An antibody Fv against a cytochrome c biogenesis protein

The starting design was an antibody Fv seated on a largely helical surface of a cytochrome c biogenesis protein from Veronia. Every structure and every verdict on binding here was computed rather than measured.

Target sequence: MAKNTLPSDSEKFAVVFTTYSDDAMGKLLIHTLLEEKWAACIQVYPVQSFYNWQGEIQSDDEKLVLIKTRRALFDGLCARILSLHSYEVPEIVMLPVMDGAADYLEWIKTNCRQA

Starting design: VH: QVQLVESGGGVVQPGRSLRLSCAASGFTISDYYMHWVRQTTGKGLEWVAIILRLFGVSYYADSVKGRLTISRDNSKNTLYLQMNSLRVEDTALYYCARVIPDEDVPGDVYDIWGQGTMVTVSS VL: DIQMTQSPSTLSASVGDRVTITCRASQSISNQLAWYQQKPGKAPNLLIYKASTLHSGVPSRFSGSGSGTEFTLTISSLQPDDFATYYCQQTYRRTTFGQGTRVEIK

Folding the sequences together gives this model.
Amino acid sequence: MAKNTLPSDSEKFAVVFTTYSDDAMGKLLIHTLLEEKWAACIQVYPVQSFYNWQGEIQSDDEKLVLIKTRRALFDGLCARILSLHSYEVPEIVMLPVMDGAADYLEWIKTNCRQA
Amino acid sequence: QVQLVESGGGVVQPGRSLRLSCAASGFTISDYYMHWVRQTTGKGLEWVAIILRLFGVSYYADSVKGRLTISRDNSKNTLYLQMNSLRVEDTALYYCARVIPDEDVPGDVYDIWGQGTMVTVSS
Amino acid sequence: DIQMTQSPSTLSASVGDRVTITCRASQSISNQLAWYQQKPGKAPNLLIYKASTLHSGVPSRFSGSGSGTEFTLTISSLQPDDFATYYCQQTYRRTTFGQGTRVEIK
Repeated sequence: MAKNTLPSDSEKFAVVFTTYSDDAMGKLLIHTLLEEKWAACIQVYPVQSFYNWQGEIQSDDEKLVLIKTRRALFDGLCARILSLHSYEVPEIVMLPVMDGAADYLEWIKTNCRQA
Repeated sequence: QVQLVESGGGVVQPGRSLRLSCAASGFTISDYYMHWVRQTTGKGLEWVAIILRLFGVSYYADSVKGRLTISRDNSKNTLYLQMNSLRVEDTALYYCARVIPDEDVPGDVYDIWGQGTMVTVSS
Repeated sequence: DIQMTQSPSTLSASVGDRVTITCRASQSISNQLAWYQQKPGKAPNLLIYKASTLHSGVPSRFSGSGSGTEFTLTISSLQPDDFATYYCQQTYRRTTFGQGTRVEIK
């Protein structure tokens, strides 16, 4: 049976996505977020992005950033990314973690700042 | 007493180099995010560069990327701005600034500034 | 980039006056606004951050208010020491500053 019980608000977790194309800006983001403990872990994937801009489809080579964190931190995390990010409209999207291995979720909790 | 003192400014021709220094006293420079900010009559205050605490990761304003380099020497408690390929538009009073250490402050707000050092780029 | 527009550019006032300086952002910056004072020949000094939080050691005659796109710095009773230029700074995005407001004593 799939688990359908959500944890309490204090134990809720998230994966936050953002993207970048400039490696120097990416390095700034990753190091700032980890040093300030907005995130327990950050994973980076190369992607090719396609989107509409000024009536035309554009494409860019980017990096997709997966930020493992506590859900309660999203507002502060979002504000910090906005203050650092060079894009006019950066992608900042939160997906809820519905469940996870207990030791891993505890590791996220202990490696993130308090809300 | 907490203090930042800039030096190394001067008058130089376009295309030349200068190195600015910012000596910190009363605090350990590597415990703080540090910025360079410059001031002109025309543009007012303009951010130039940041260096982070632990690993010295740095980032730059688009107008100076590839030409200016922020760095620090922790043994001398000193921040540097290496300025190469200088242009007339780089003429400004250059400040180093410390980011306020309060984690409840959103974004980078400066609680300590130096007095500035003047860089003039002209023929 | 977020443009910060200050008004007025120059303000003349007498000692004891209530002085108000406005800063407008080109888009919402929440409360991520700081105010600095700069006297001639000196470095800027932090007055206010988070729109309304007074920095340590700043006289209580200084206050800040606003959120979103419009912010004010108020000096409740202007003193001779308050002759200076005042700058706002947004930290919501890549930081930018207002062009400054010069306060002159009549």

Numbering runs sequentially along each chain. Binder residues are marked heavy or light, and unmarked residues belong to the target.

CDR-H2 lay along the helix from A24 to E35, and heavy Y33 hydrogen-bonded to E36. CDR-L3 met the stretch from L82 to E88. Salt bridges joined heavy R53 to E35, heavy K65 to D22, heavy E103 to R113 and heavy D108 to R80. This design was the first reference, the best so far against which a mutant was judged.

The first mutant combined heavy L52D and heavy D108N. The leucine had rested on L28 and H31, and the aspartate had paired with R80. Predicted binding was weaker. Heavy D52 sat near E35, heavy N108 only grazed R80, and heavy R53 lost its salt bridge. Charge repulsion and lost ion pairs probably both contributed.

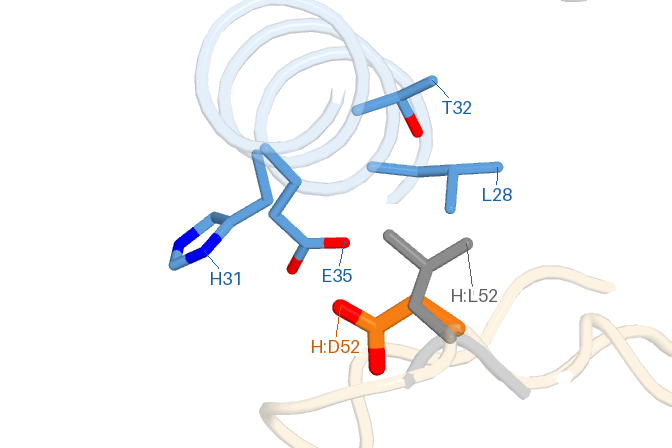
Heavy L52D beside L28, H31, T32 and E35, with the old side chain gray, the new one orange and target residues blue. Each close-up shows one of several predicted models, with close polar atoms joined by dashes; the description keeps to bonds found in a majority of the models.

Heavy Y33D, heavy Y59N and light R94L came next. The first tyrosine had held E36, the second had bonded to D22 and covered A24, M25 and L28, and the arginine had lain along L84 to S86. The mutant ranked worse. Heavy D33 faced E35 and E36, a likely repulsion, while heavy N59 kept only A24 and L28 and light L94 merely brushed S83.

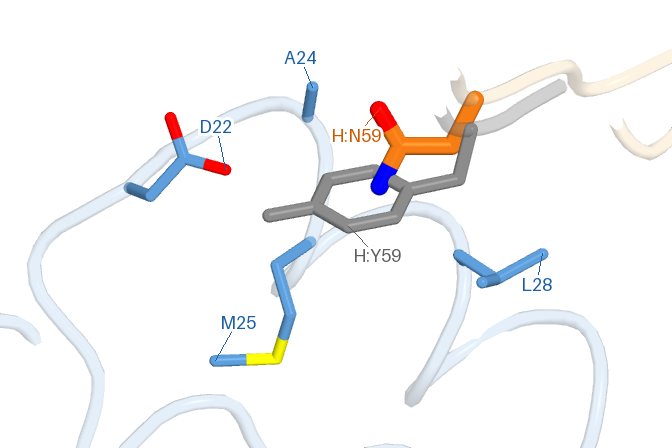
Heavy Y59N with D22, A24, M25 and L28.

Heavy L54Y, heavy Y59M and heavy E103D altered a contact with E35, the tyrosine reaching D22, and the bridge to R113. Together they were predicted to be harmful. Heavy Y54 hardly met E35, and heavy M59 retained just M25 and L28. Although heavy D104 took over the bridge, heavy D103 lay against E36, perhaps another case of acids repelling.

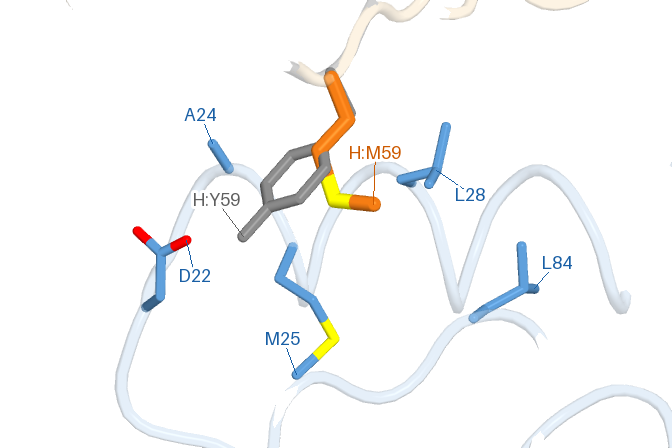
Heavy Y59M among D22, A24, M25, L28 and L84.

Heavy I50L changed a residue that grazed L28, and heavy I100L one with no lasting target contact. This mutant was predicted to bind more tightly and became the reference. Heavy L50 now packed against L28, heavy L52 reached T32, and light R93 bonded to the L82 backbone. Closer packing apparently outweighed the loss of the links from heavy Y59 and heavy K65 to D22, though neither edit was tested alone.

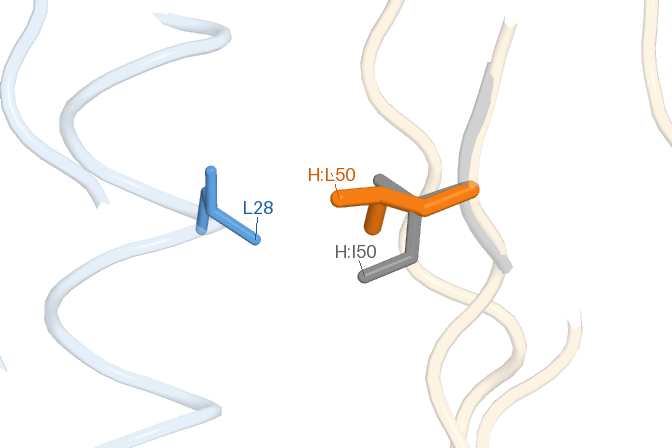
Heavy I50L next to L28.

Heavy Y33L, heavy L50Y and light Y92M replaced side chains lying on E36, L28 and L82, respectively. Predicted binding was far weaker. The complex could not be modelled reliably, so the new contacts are unknown. Losing the hydrogen bond to E36 and crowding L28 with a ring are possible causes.

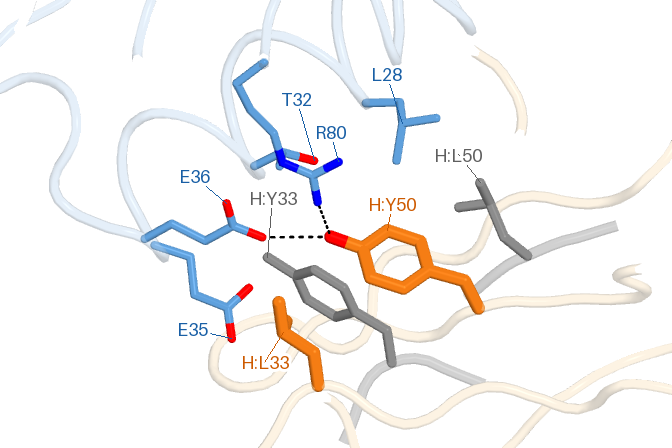
Heavy Y33L and heavy L50Y with L28, T32, E35, E36 and R80.

Heavy F55L, heavy Y59F and light Y92K edited the rings over H31, the A24 to L28 patch, and L82. The combination ranked worse. Heavy L55 scarcely reached H31, while heavy F59 preserved the tyrosine's packing. Light K92 kept the backbone bond to S83 but left L82, so reduced packing was a plausible cost.

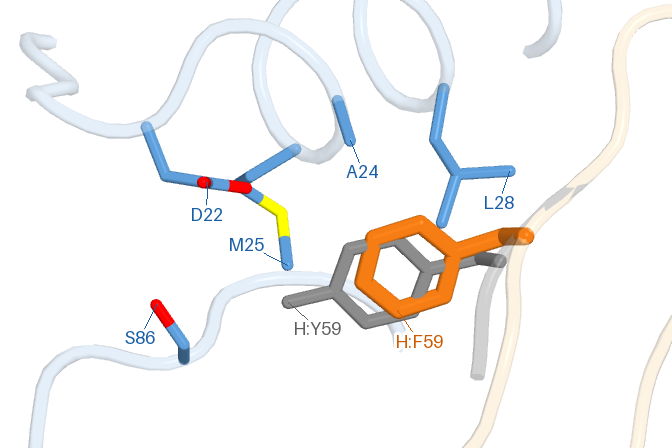
Heavy Y59F with D22, A24, M25, L28 and S86.

In heavy G107A, heavy D108L and light T91L, the aspartate bridging to R80 was replaced along with two residues that skimmed S83. These edits were predicted to be deleterious. Heavy L108 touched R80 but could not balance its charge. Heavy E103 also lost its bridge to R113, and heavy P106 its A79 contact and backbone bond to R80, suggesting that the loop had shifted.

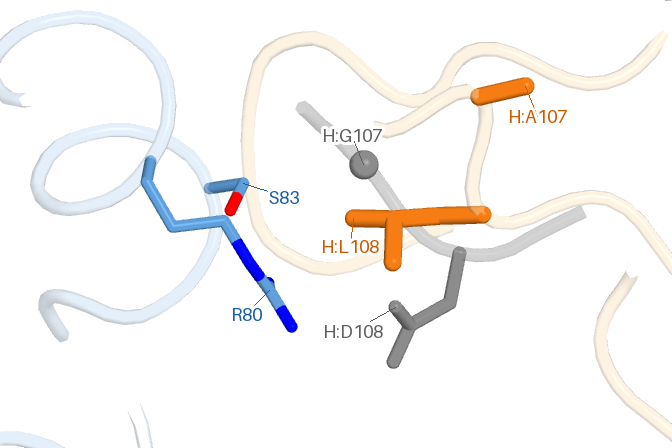
Heavy D108L and heavy G107A near R80 and S83.

Heavy E103P, heavy V105L and heavy P106T all fell in CDR-H3. The glutamate had held R113 by side chain and backbone, the valine had no stable partner, and the proline had touched A79 while its backbone bonded to R80 and S83. Predicted binding was stronger, and all three edits entered the reference. Heavy T106 spread across W38, G76 and A79 and kept the S83 bond, while heavy L105 stayed free. Heavy P103 retained the backbone bond to R113, and heavy K65 regained D22. Broader packing, perhaps with a stiffer loop, may have repaid the lost bridge to R113.

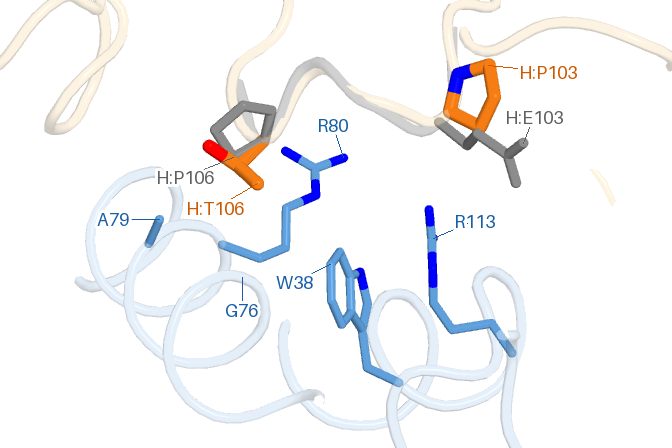
Heavy P106T and heavy E103P with W38, G76, A79, R80 and R113.

Heavy L52Y, heavy F55V and light Y92I followed. The leucine had nestled among L28, H31, T32 and E35, with the phenylalanine on H31 and the tyrosine on L82. The mutant ranked far worse. No dependable arrangement emerged to explain this, although a tyrosine may have been too bulky for the leucine's place.

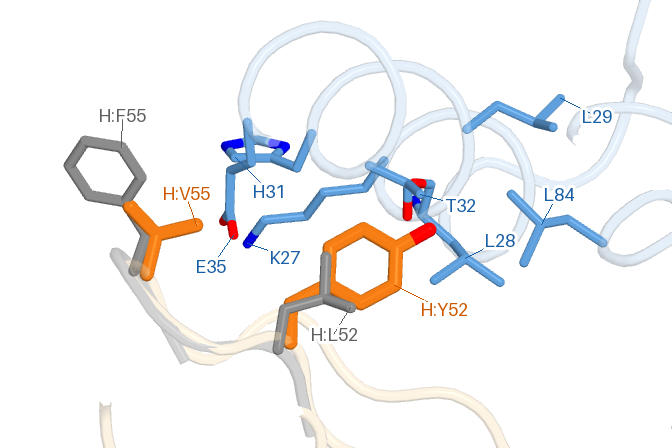
Heavy L52Y and heavy F55V laid onto the reference pose, near L28, H31, T32 and E35.

Heavy L54S and heavy F55G trimmed side chains resting on E35 and H31, while heavy P101I changed a residue without steady contact. The set was predicted to be beneficial and became the reference. None of the new residues held the target. Heavy V57 gained L28 and heavy Y59 bonded to D22 again, whereas heavy L52 left T32 and E35 and heavy K65 lost its bridge. The contacts do not clearly explain the gain; glycine may have eased the CDR-H2 turn.

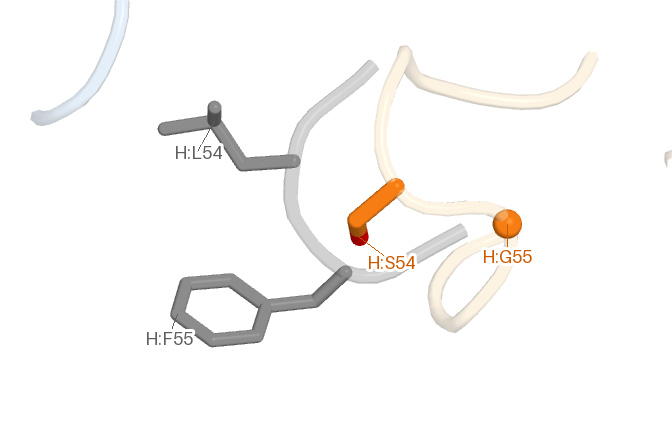
Heavy F55G and heavy L54S, with the old binder laid onto the new pose and no target residue near enough to draw.

Heavy I29F, at a site without regular target contact, was paired with light R94K, where arginine had bonded to the L84 backbone. The pair was predicted to be neutral, and the reference stood. Heavy F29 found no partner and light K94 only brushed S83 and H85, so the lost bond seemed to matter little.

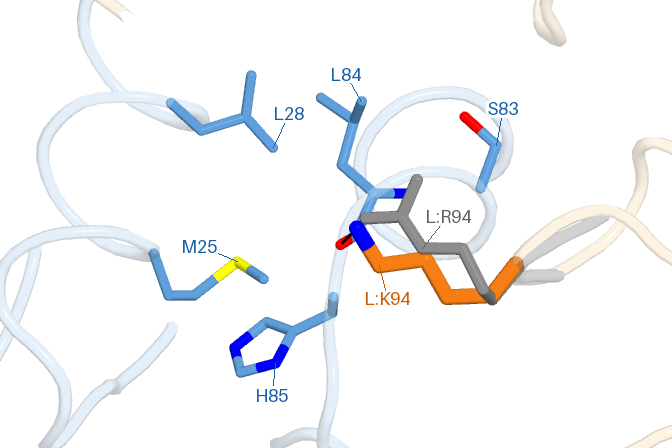
Light R94K with M25, L28, S83, L84 and H85.

Another mutant carried heavy V57I, heavy T106V and light Y92I. The valine had covered K27, L28 and H31, the threonine W38, G76, A79 and R80, and the tyrosine L82. It was predicted to bind more weakly. Heavy I57 lost L28, heavy V106 lost W38, G76 and the S83 bond, and light I92 lost L82. Heavy Y59 and light R93 also gave up hydrogen bonds. Exact fit apparently counted for more than hydrophobicity.

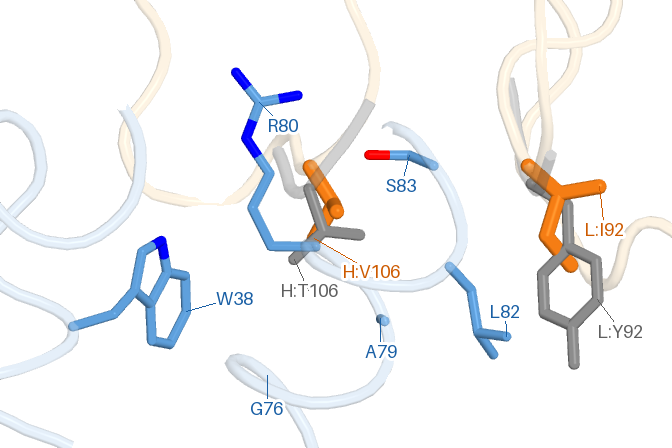
Heavy T106V and light Y92I with W38, G76, A79, R80, L82 and S83.

Heavy G56D and heavy Y110F, both at sites lacking steady contact, accompanied light R94K, which again replaced the partner of L84. The mutant ranked about the same and was not kept. Heavy D56 bonded to K27 through its backbone, heavy F110 stayed free, light K94 grazed S83, and light R93 lost its bond to L82. These changes may have been minor or may have cancelled.

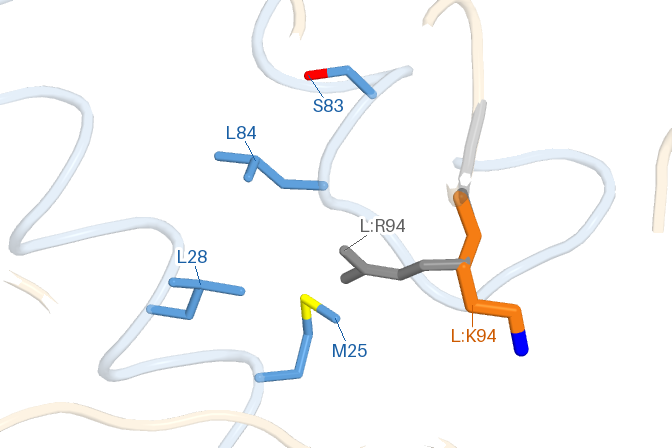
Light R94K with M25, L28, S83 and L84.

Heavy P103R, heavy D108L and light R93G replaced the proline bonded to R113, the aspartate paired with R80, and the arginine bonded to the backbone of L82, Y87 and E88. They were predicted to be very harmful. The binder could not be placed with confidence. Removing two polar anchors while adding positive charge near R113 was a plausible cause.

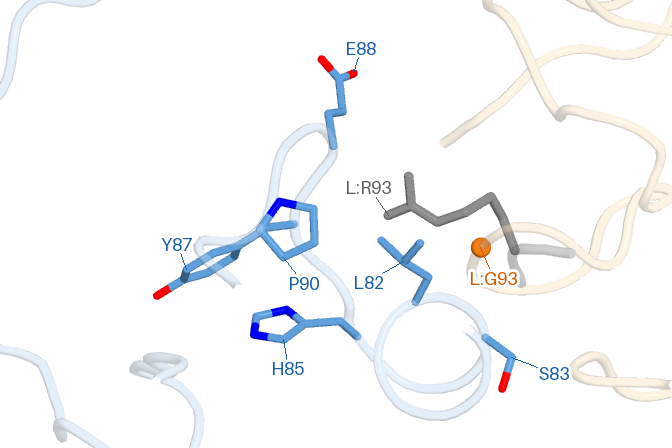
Light R93G with L82, S83, H85, Y87, E88 and P90.

The best design therefore carried the heavy-chain edits I50L, L54S, F55G, I100L, P101I, E103P, V105L and P106T, with the light chain unchanged. It ranked far better than the start, and its interface was predicted with confidence.

Final design: VH: QVQLVESGGGVVQPGRSLRLSCAASGFTISDYYMHWVRQTTGKGLEWVALILRSGGVSYYADSVKGRLTISRDNSKNTLYLQMNSLRVEDTALYYCARVLIDPDLTGDVYDIWGQGTMVTVSS VL: DIQMTQSPSTLSASVGDRVTITCRASQSISNQLAWYQQKPGKAPNLLIYKASTLHSGVPSRFSGSGSGTEFTLTISSLQPDDFATYYCQQTYRRTTFGQGTRVEIK

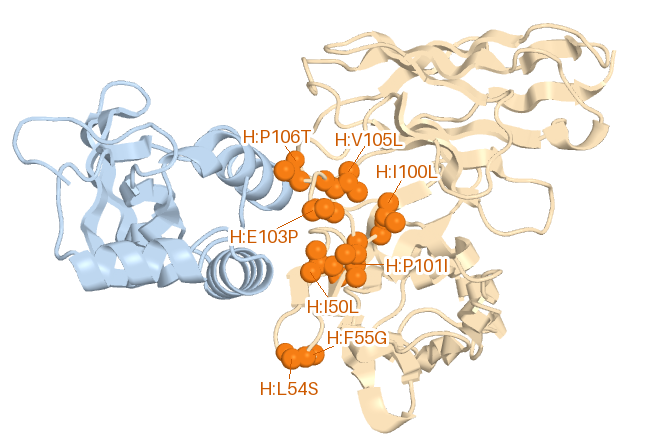
The final complex, with the target pale blue, the binder pale orange and side chains that differ from the start as orange spheres.

Because edits always came in groups, preferences at single positions remain inferences. Around L28 and H31, the predictions favored medium aliphatic side chains, namely heavy L50, heavy L52 and heavy V57, beside the ring of heavy Y59. The acidic E35 and E36 suited the positive charge of heavy R53 and the hydroxyl of heavy Y33. Elsewhere they favored small, polar heavy T106 by W38 and A79, acidic heavy D108 opposite R80, aromatic light Y92 on L82, and light R93 donating hydrogen bonds to the target backbone.

Large side chains at heavy 54 and 55 and the charge at heavy 103 appeared dispensable, and light 94 tolerated lysine. The predictions disfavored mutants that put acids near E35 and E36, placed tyrosine at heavy 50 or 52, or replaced heavy Y33, heavy Y59, heavy D108, light Y92 or light R93.